Q: Which surface of the target does this binder cover?

A: The target is a Cyanovirin-N domain-containing protein from Strophariaceae, and the surface in question is a patch of beta strands and neighbouring loops. All structures and binding effects here are inferred by computation, not measured.

Q: The target sequence is: MDLITCDDINEAPGSLLQPRQAASVCGATCTTHCFTPSGGGPDPNECHVIADALRFDSQNIAPVFQIGNGTSNIVSLTFSSCTSFFLNQASTPLNYCRTDFANVIDFVAPNCQATQNAHGGLCLADDGRWFIQVQHS

The starting minibinder, our first reference, is: ELEIELLDERELPGGRRLYEARVRNPSGRWWDNFVQRLPPDDDPDTLTFRVFDPDTQRVYTVRVRLP

Each mutant is built on the reference, the best binder so far, and compared with it. What do F34->L, V35->I, R50->K and F52->I do?

A: The start has no reliable pose, so their original contacts are unknown. The predicted effect is neutral. These conservative swaps leave the pose unresolved, and the reference stays.

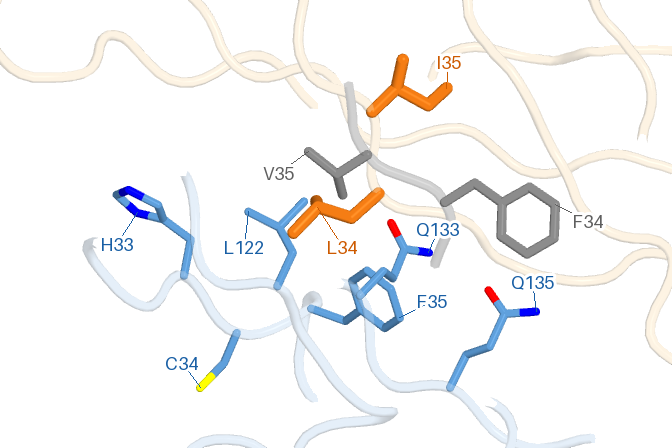
F34->L and V35->I near target F35 and L122, with old side chains gray, new ones orange and target residues blue. Throughout, dashed lines are the polar contacts of just the one model drawn; the discussion ignores those that don't recur across predictions.

Q: What about Q36->E?

A: This binder loop residue has no assignable partner, and the mutation is expected to hurt. It adds negative charge, but without a dependable pose no contact explains the result.

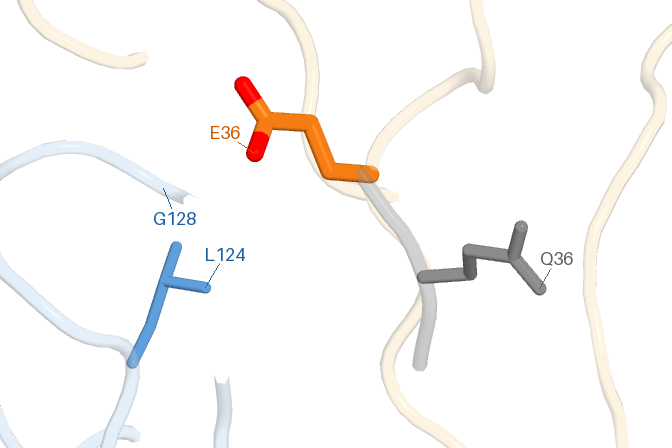
Q36->E with target L124 and G128.

Q: And I4->V, V35->L and T46->I?

A: All sit in binder strands, with unknown contacts. The modelled interaction is about the same, the placement remains uncertain, and none is kept.

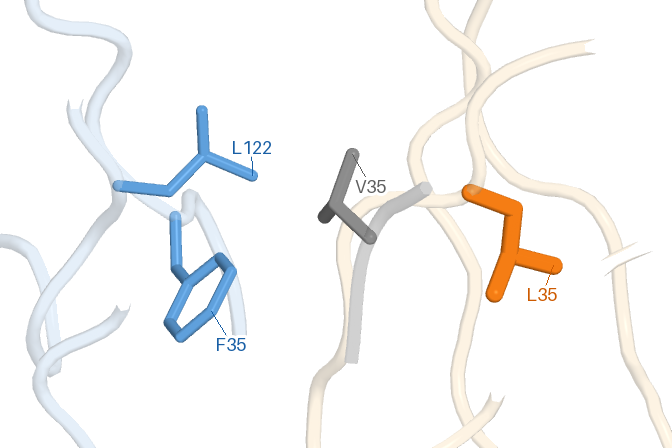
V35->L with target F35 and L122.

Q: What happens with S27->N, N33->T and R65->P?

A: Binder S27 is in a loop and the others in strands, again without known partners. The predicted effect is positive, and this mutant becomes the reference. A pose emerges in which binder T33 hydrogen-bonds to target Q133, while N27 and P65 make no lasting contact. Threonine suits strands and may help position that bond, though its contribution is not isolated.

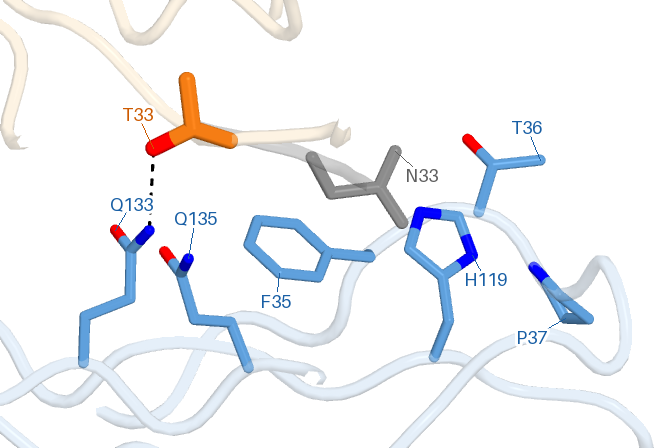
N33->T with target F35, H119 and Q133.

Q: How about L18->Y, T33->S, R50->S and V59->K?

A: Binder L18 rests on target H33, T33 bonds to target Q133, R50 grazes target N73 and N88, and V59 lies against target I74 and L87. The calculation strongly disfavors this mutant. No reliable pose remains; putting charged lysine against a hydrophobic patch is one possible cause.

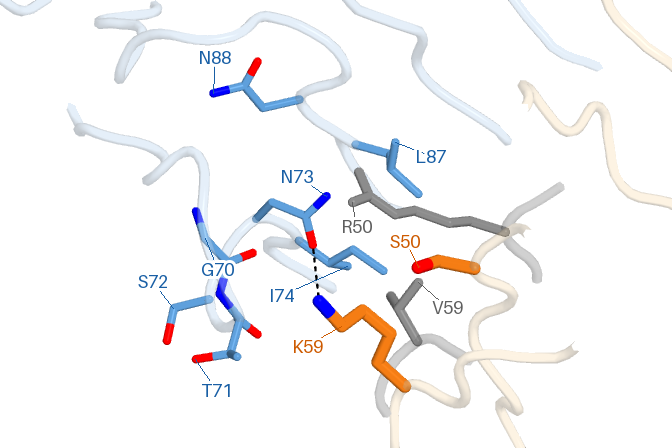
V59->K and R50->S with target N73, I74 and L87.

Q: And D8->N, L18->Y, R29->Q and F52->W?

A: Binder D8 brushes target T36, L18 touches target H33, R29 bonds to the backbone of target S137, and F52 covers target I74, S76 and F85. The modelled interaction gets much weaker. The pose becomes uncertain, perhaps because the larger rings crowd their sites.

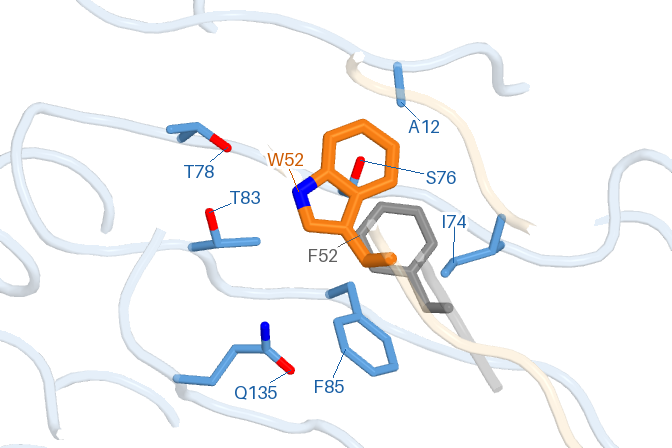
F52->W with target I74, S76 and F85.

Q: What does R50->Q do alone?

A: The arginine, on the binder's fourth strand, only skims target N73 and N88. The predicted effect is strongly positive, and Q50 joins the reference. It hydrogen-bonds to target N73. The backbone of binder F34 gains a bond to target Q133, and binder Q36 gains bonds to target Q89 and the G128 backbone. Binder L12 leaves target H33, and Q36 leaves target L124. A shorter, neutral amide plausibly lets the whole sheet settle better.

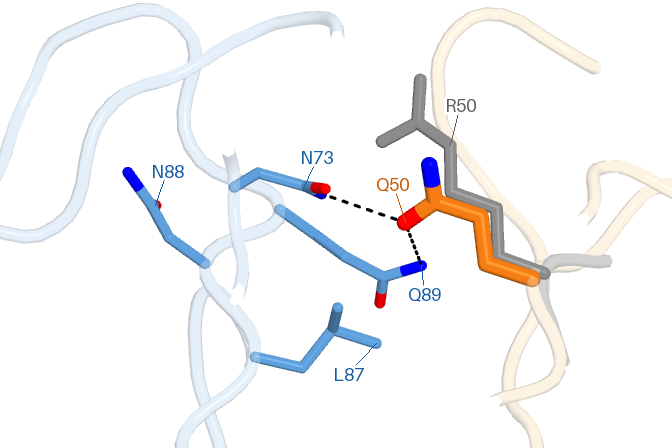
R50->Q with target N73, N88 and Q89.

Q: What about E20->D, T33->R and F34->M?

A: Binder E20 lies against target F35 and T36, hydrogen-bonding to the latter's side chain and backbone. Binder T33 and the F34 backbone bond to target Q133, while F34 also nestles against target H33, C34, F35 and L122. This combination is expected to hurt badly. Binder R33 keeps the bond, but D20 only grazes target T36 and M34 retains just target F35. Binder R10, R16 and L18 lose contacts too. Shorter reach and the missing ring probably contribute.

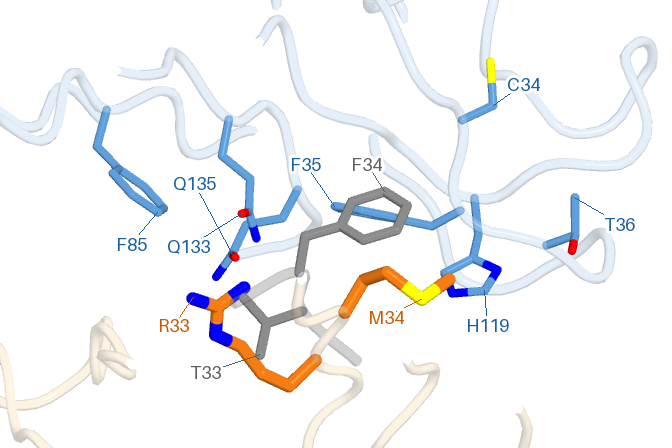
F34->M and T33->R with target C34, F35 and Q133.

Q: And R16->M, T33->I and L38->Q?

A: Binder R16 bonds to the backbone of target D126 and touches target G128, T33 bonds to target Q133, and L38 leans on target Q89. The predicted effect is strongly negative. There is no trustworthy pose, possibly because methionine and isoleucine cannot replace those hydrogen bonds.

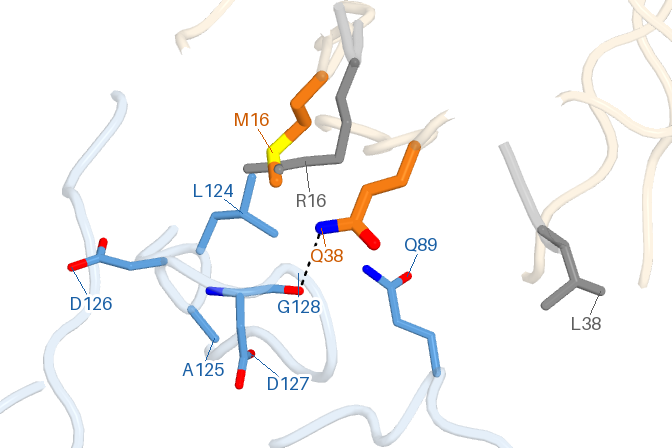
R16->M and L38->Q with target Q89, D126 and G128.

Q: What comes of D41->S, D42->T, T46->I and F49->A?

A: These residues, in a binder loop and the fourth strand, have no steady target contact. The mutant is favored by the calculation, and all four mutations enter the reference. The new residues make no steady contact either, so the interface does not explain the gain. Reduced negative charge or altered folding might.

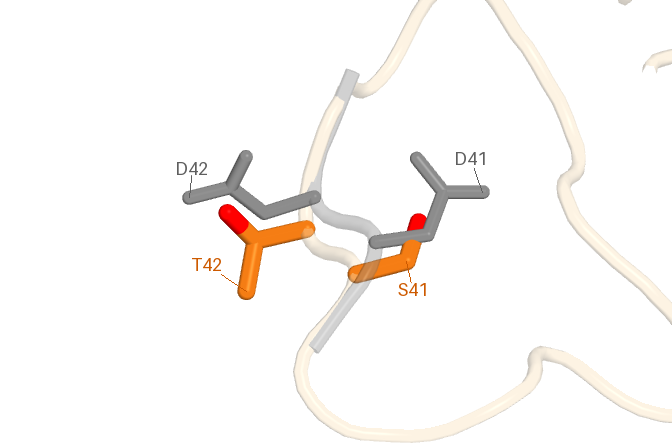
D41->S and D42->T, with no target residue near enough to draw.

Q: What does F52->L do?

A: The ring, on the binder's fourth strand, covers target I74, S76 and F85. With leucine, the modelled interaction gets much weaker. L52 keeps target I74 and F85 but misses S76. Elsewhere, bonds from binder F34 to target Q133 and binder Q36 to target Q89 disappear, suggesting that the ring helps seat the wider interface.

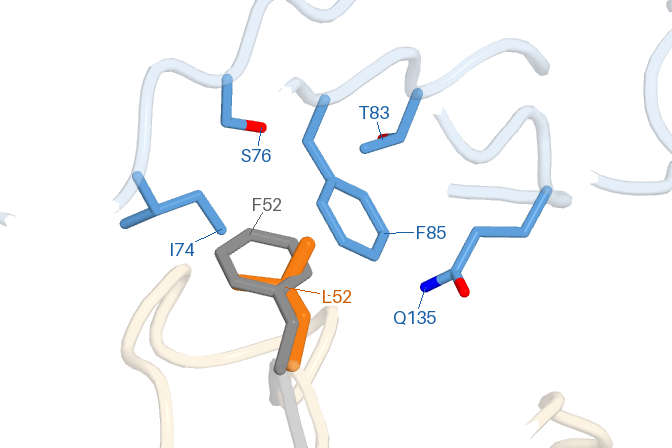
F52->L with target I74, S76 and F85.

Q: And F52->I?

A: It replaces the same ring on the same patch, and is heavily disfavored by the calculation. The pose shifts: I52 touches target F85 and its backbone bonds to target Q135, while binder F34, Q36 and L38 lose contacts. A branched aliphatic side chain apparently cannot stand in for the flat ring.

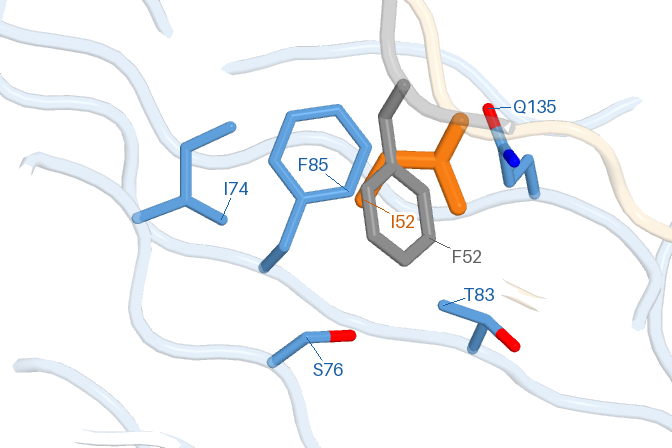
F52->I with target I74, F85 and Q135.

Q: How about R29->Q, D32->V, T33->S and Q50->L?

A: All four make hydrogen bonds: R29 to the backbone of target S137, D32 to target H119, T33 to target Q133, and Q50 now to both target N73 and Q89. The predicted effect is very negative. No convincing pose survives, perhaps because valine and leucine leave polar partners unsatisfied.

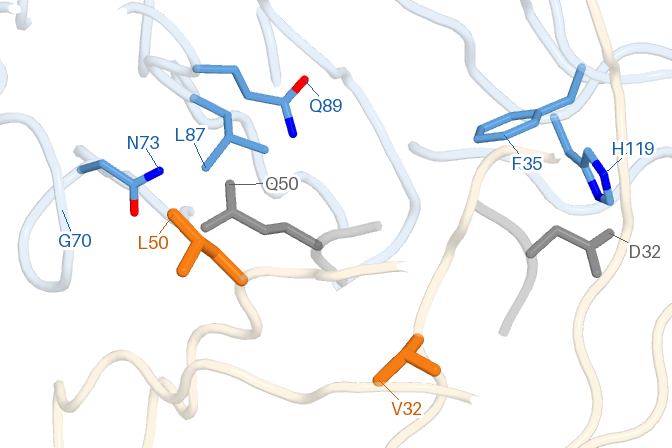
Q50->L and D32->V superposed on the reference pose, with target N73, Q89 and H119.

Q: And R16->H, D32->S and Q50->K?

A: Binder R16 holds the backbone of target D126, D32 meets target H119, and Q50 bridges target N73 and Q89. These mutations are expected to hurt greatly. The placement becomes unreliable. Histidine and serine may fall short of their partners, while lysine restores a long, positive side chain at position 50.

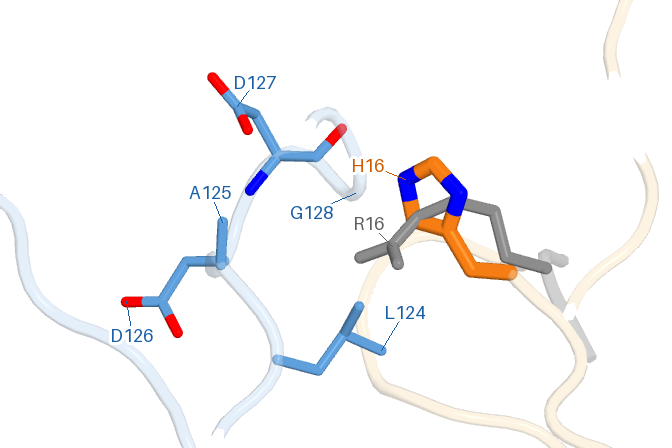
R16->H superposed on the reference pose, with target D126 and G128.

Q: What about F34->S alone?

A: From the binder's third strand, F34 contacts target H33, C34, F35 and L122, and its backbone bonds to target Q133. The modelled interaction gets far weaker. No dependable pose remains, probably because small, polar serine cannot fill the ring's space.

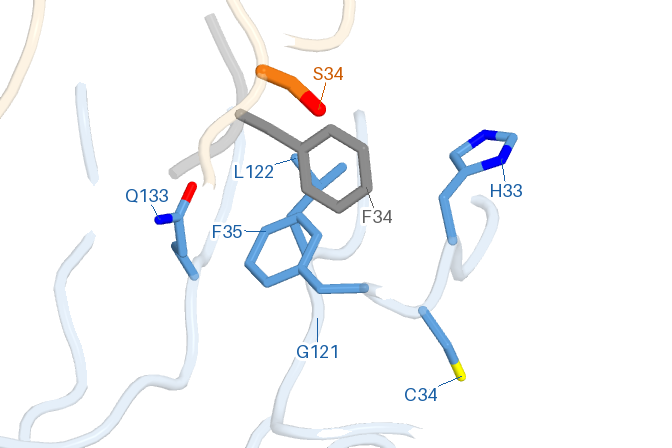
F34->S with target H33, C34, F35 and L122.

Q: What happens with L12->N, D32->P and F52->K?

A: Binder L12 now rests on target L124, D32 bonds to target H119, and F52 covers target I74, S76 and F85. The calculation strongly disfavors the set. The pose is unresolved; lost hydrophobic packing and proline within a strand are both plausible causes.

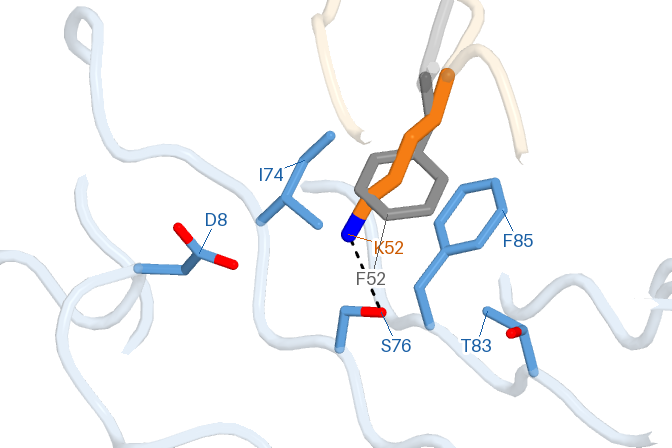
F52->K with target I74, S76 and F85.

Q: And E20->T?

A: From the binder's second strand, glutamate touches target F35 and hydrogen-bonds to target T36. The predicted effect is sharply negative. T20 has no lasting contact, and bonds from binder R10 to the target C34 backbone and binder F34 to target Q133 vanish. Like aspartate, threonine seems too short.

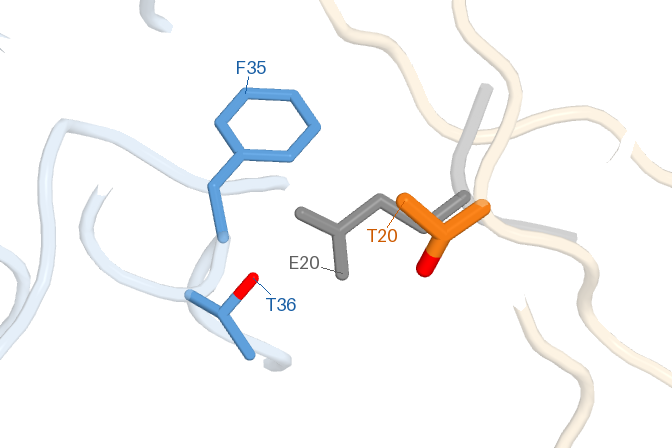
E20->T with target F35 and T36.

Q: What about L18->M, E20->R and F52->V?

A: Binder L18 lies against target H33 and L122, E20 holds target T36, and F52 covers the patch around target F85. The modelled interaction becomes much weaker. The binder shifts, none of the new residues keeps steady contact, and binder R10, R16 and F34 lose contacts. Charge reversal and ring loss may both matter.

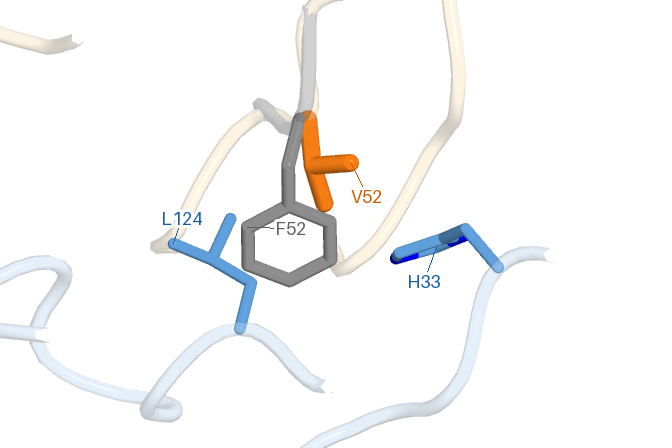
F52->V with target H33 and L124.

Q: And R10->N, E20->M, R29->K and R37->F?

A: Binder R10, E20 and R29 bond to the target backbone at C34, T36 and S137 respectively, while R37 brushes target Q89. This mutant is expected to hurt severely. It has no reliable pose, possibly because asparagine lacks arginine's reach and methionine lacks glutamate's carboxylate.

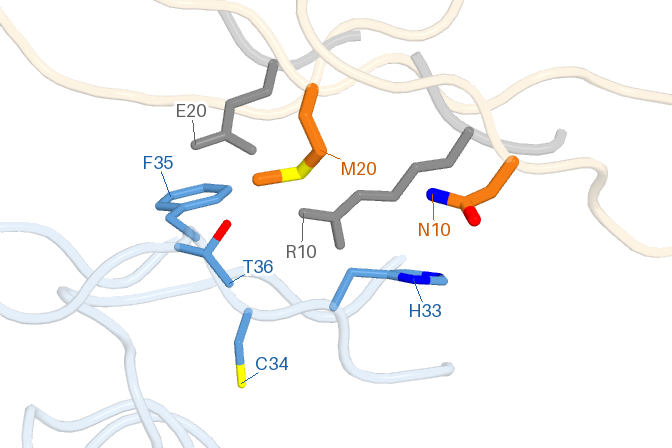
E20->M and R10->N with target C34, F35 and T36.

Q: Which design is best overall?

A: The reference carrying S27->N, N33->T, R65->P, R50->Q, D41->S, D42->T, T46->I and F49->A. Its modelled interaction is far stronger than the start's, with a confidently predicted interface. Its sequence is: ELEIELLDERELPGGRRLYEARVRNPNGRWWDTFVQRLPPSTDPDILTAQVFDPDTQRVYTVRVPLP

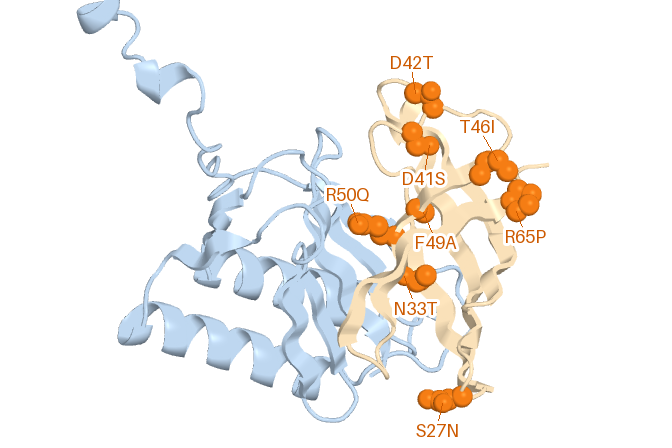
The final complex, with the target pale blue, the binder pale orange and side chains that differ from the start as orange spheres.

Q: What does this target want from a binder?

A: The predictions favor phenylalanine at binder position 34, against target H33, C34, F35 and L122, and at 52, against target I74, S76 and F85. They also favor glutamate at 20, reaching target T36, and neutral glutamine at 50, beside target N73 and Q89. Single mutations support each of these.

The evidence is less direct for binder T33 bonding to target Q133, D32 bonding to target H119, R10, R16 and R29 reaching the target backbone, and hydrophobic packing by binder L12, L18, L38 and V59, since these change only in groups.

Once a pose is established, the predictions argue against trading either ring for a smaller side chain, shortening binder E20, or placing a long, positive residue at binder position 50.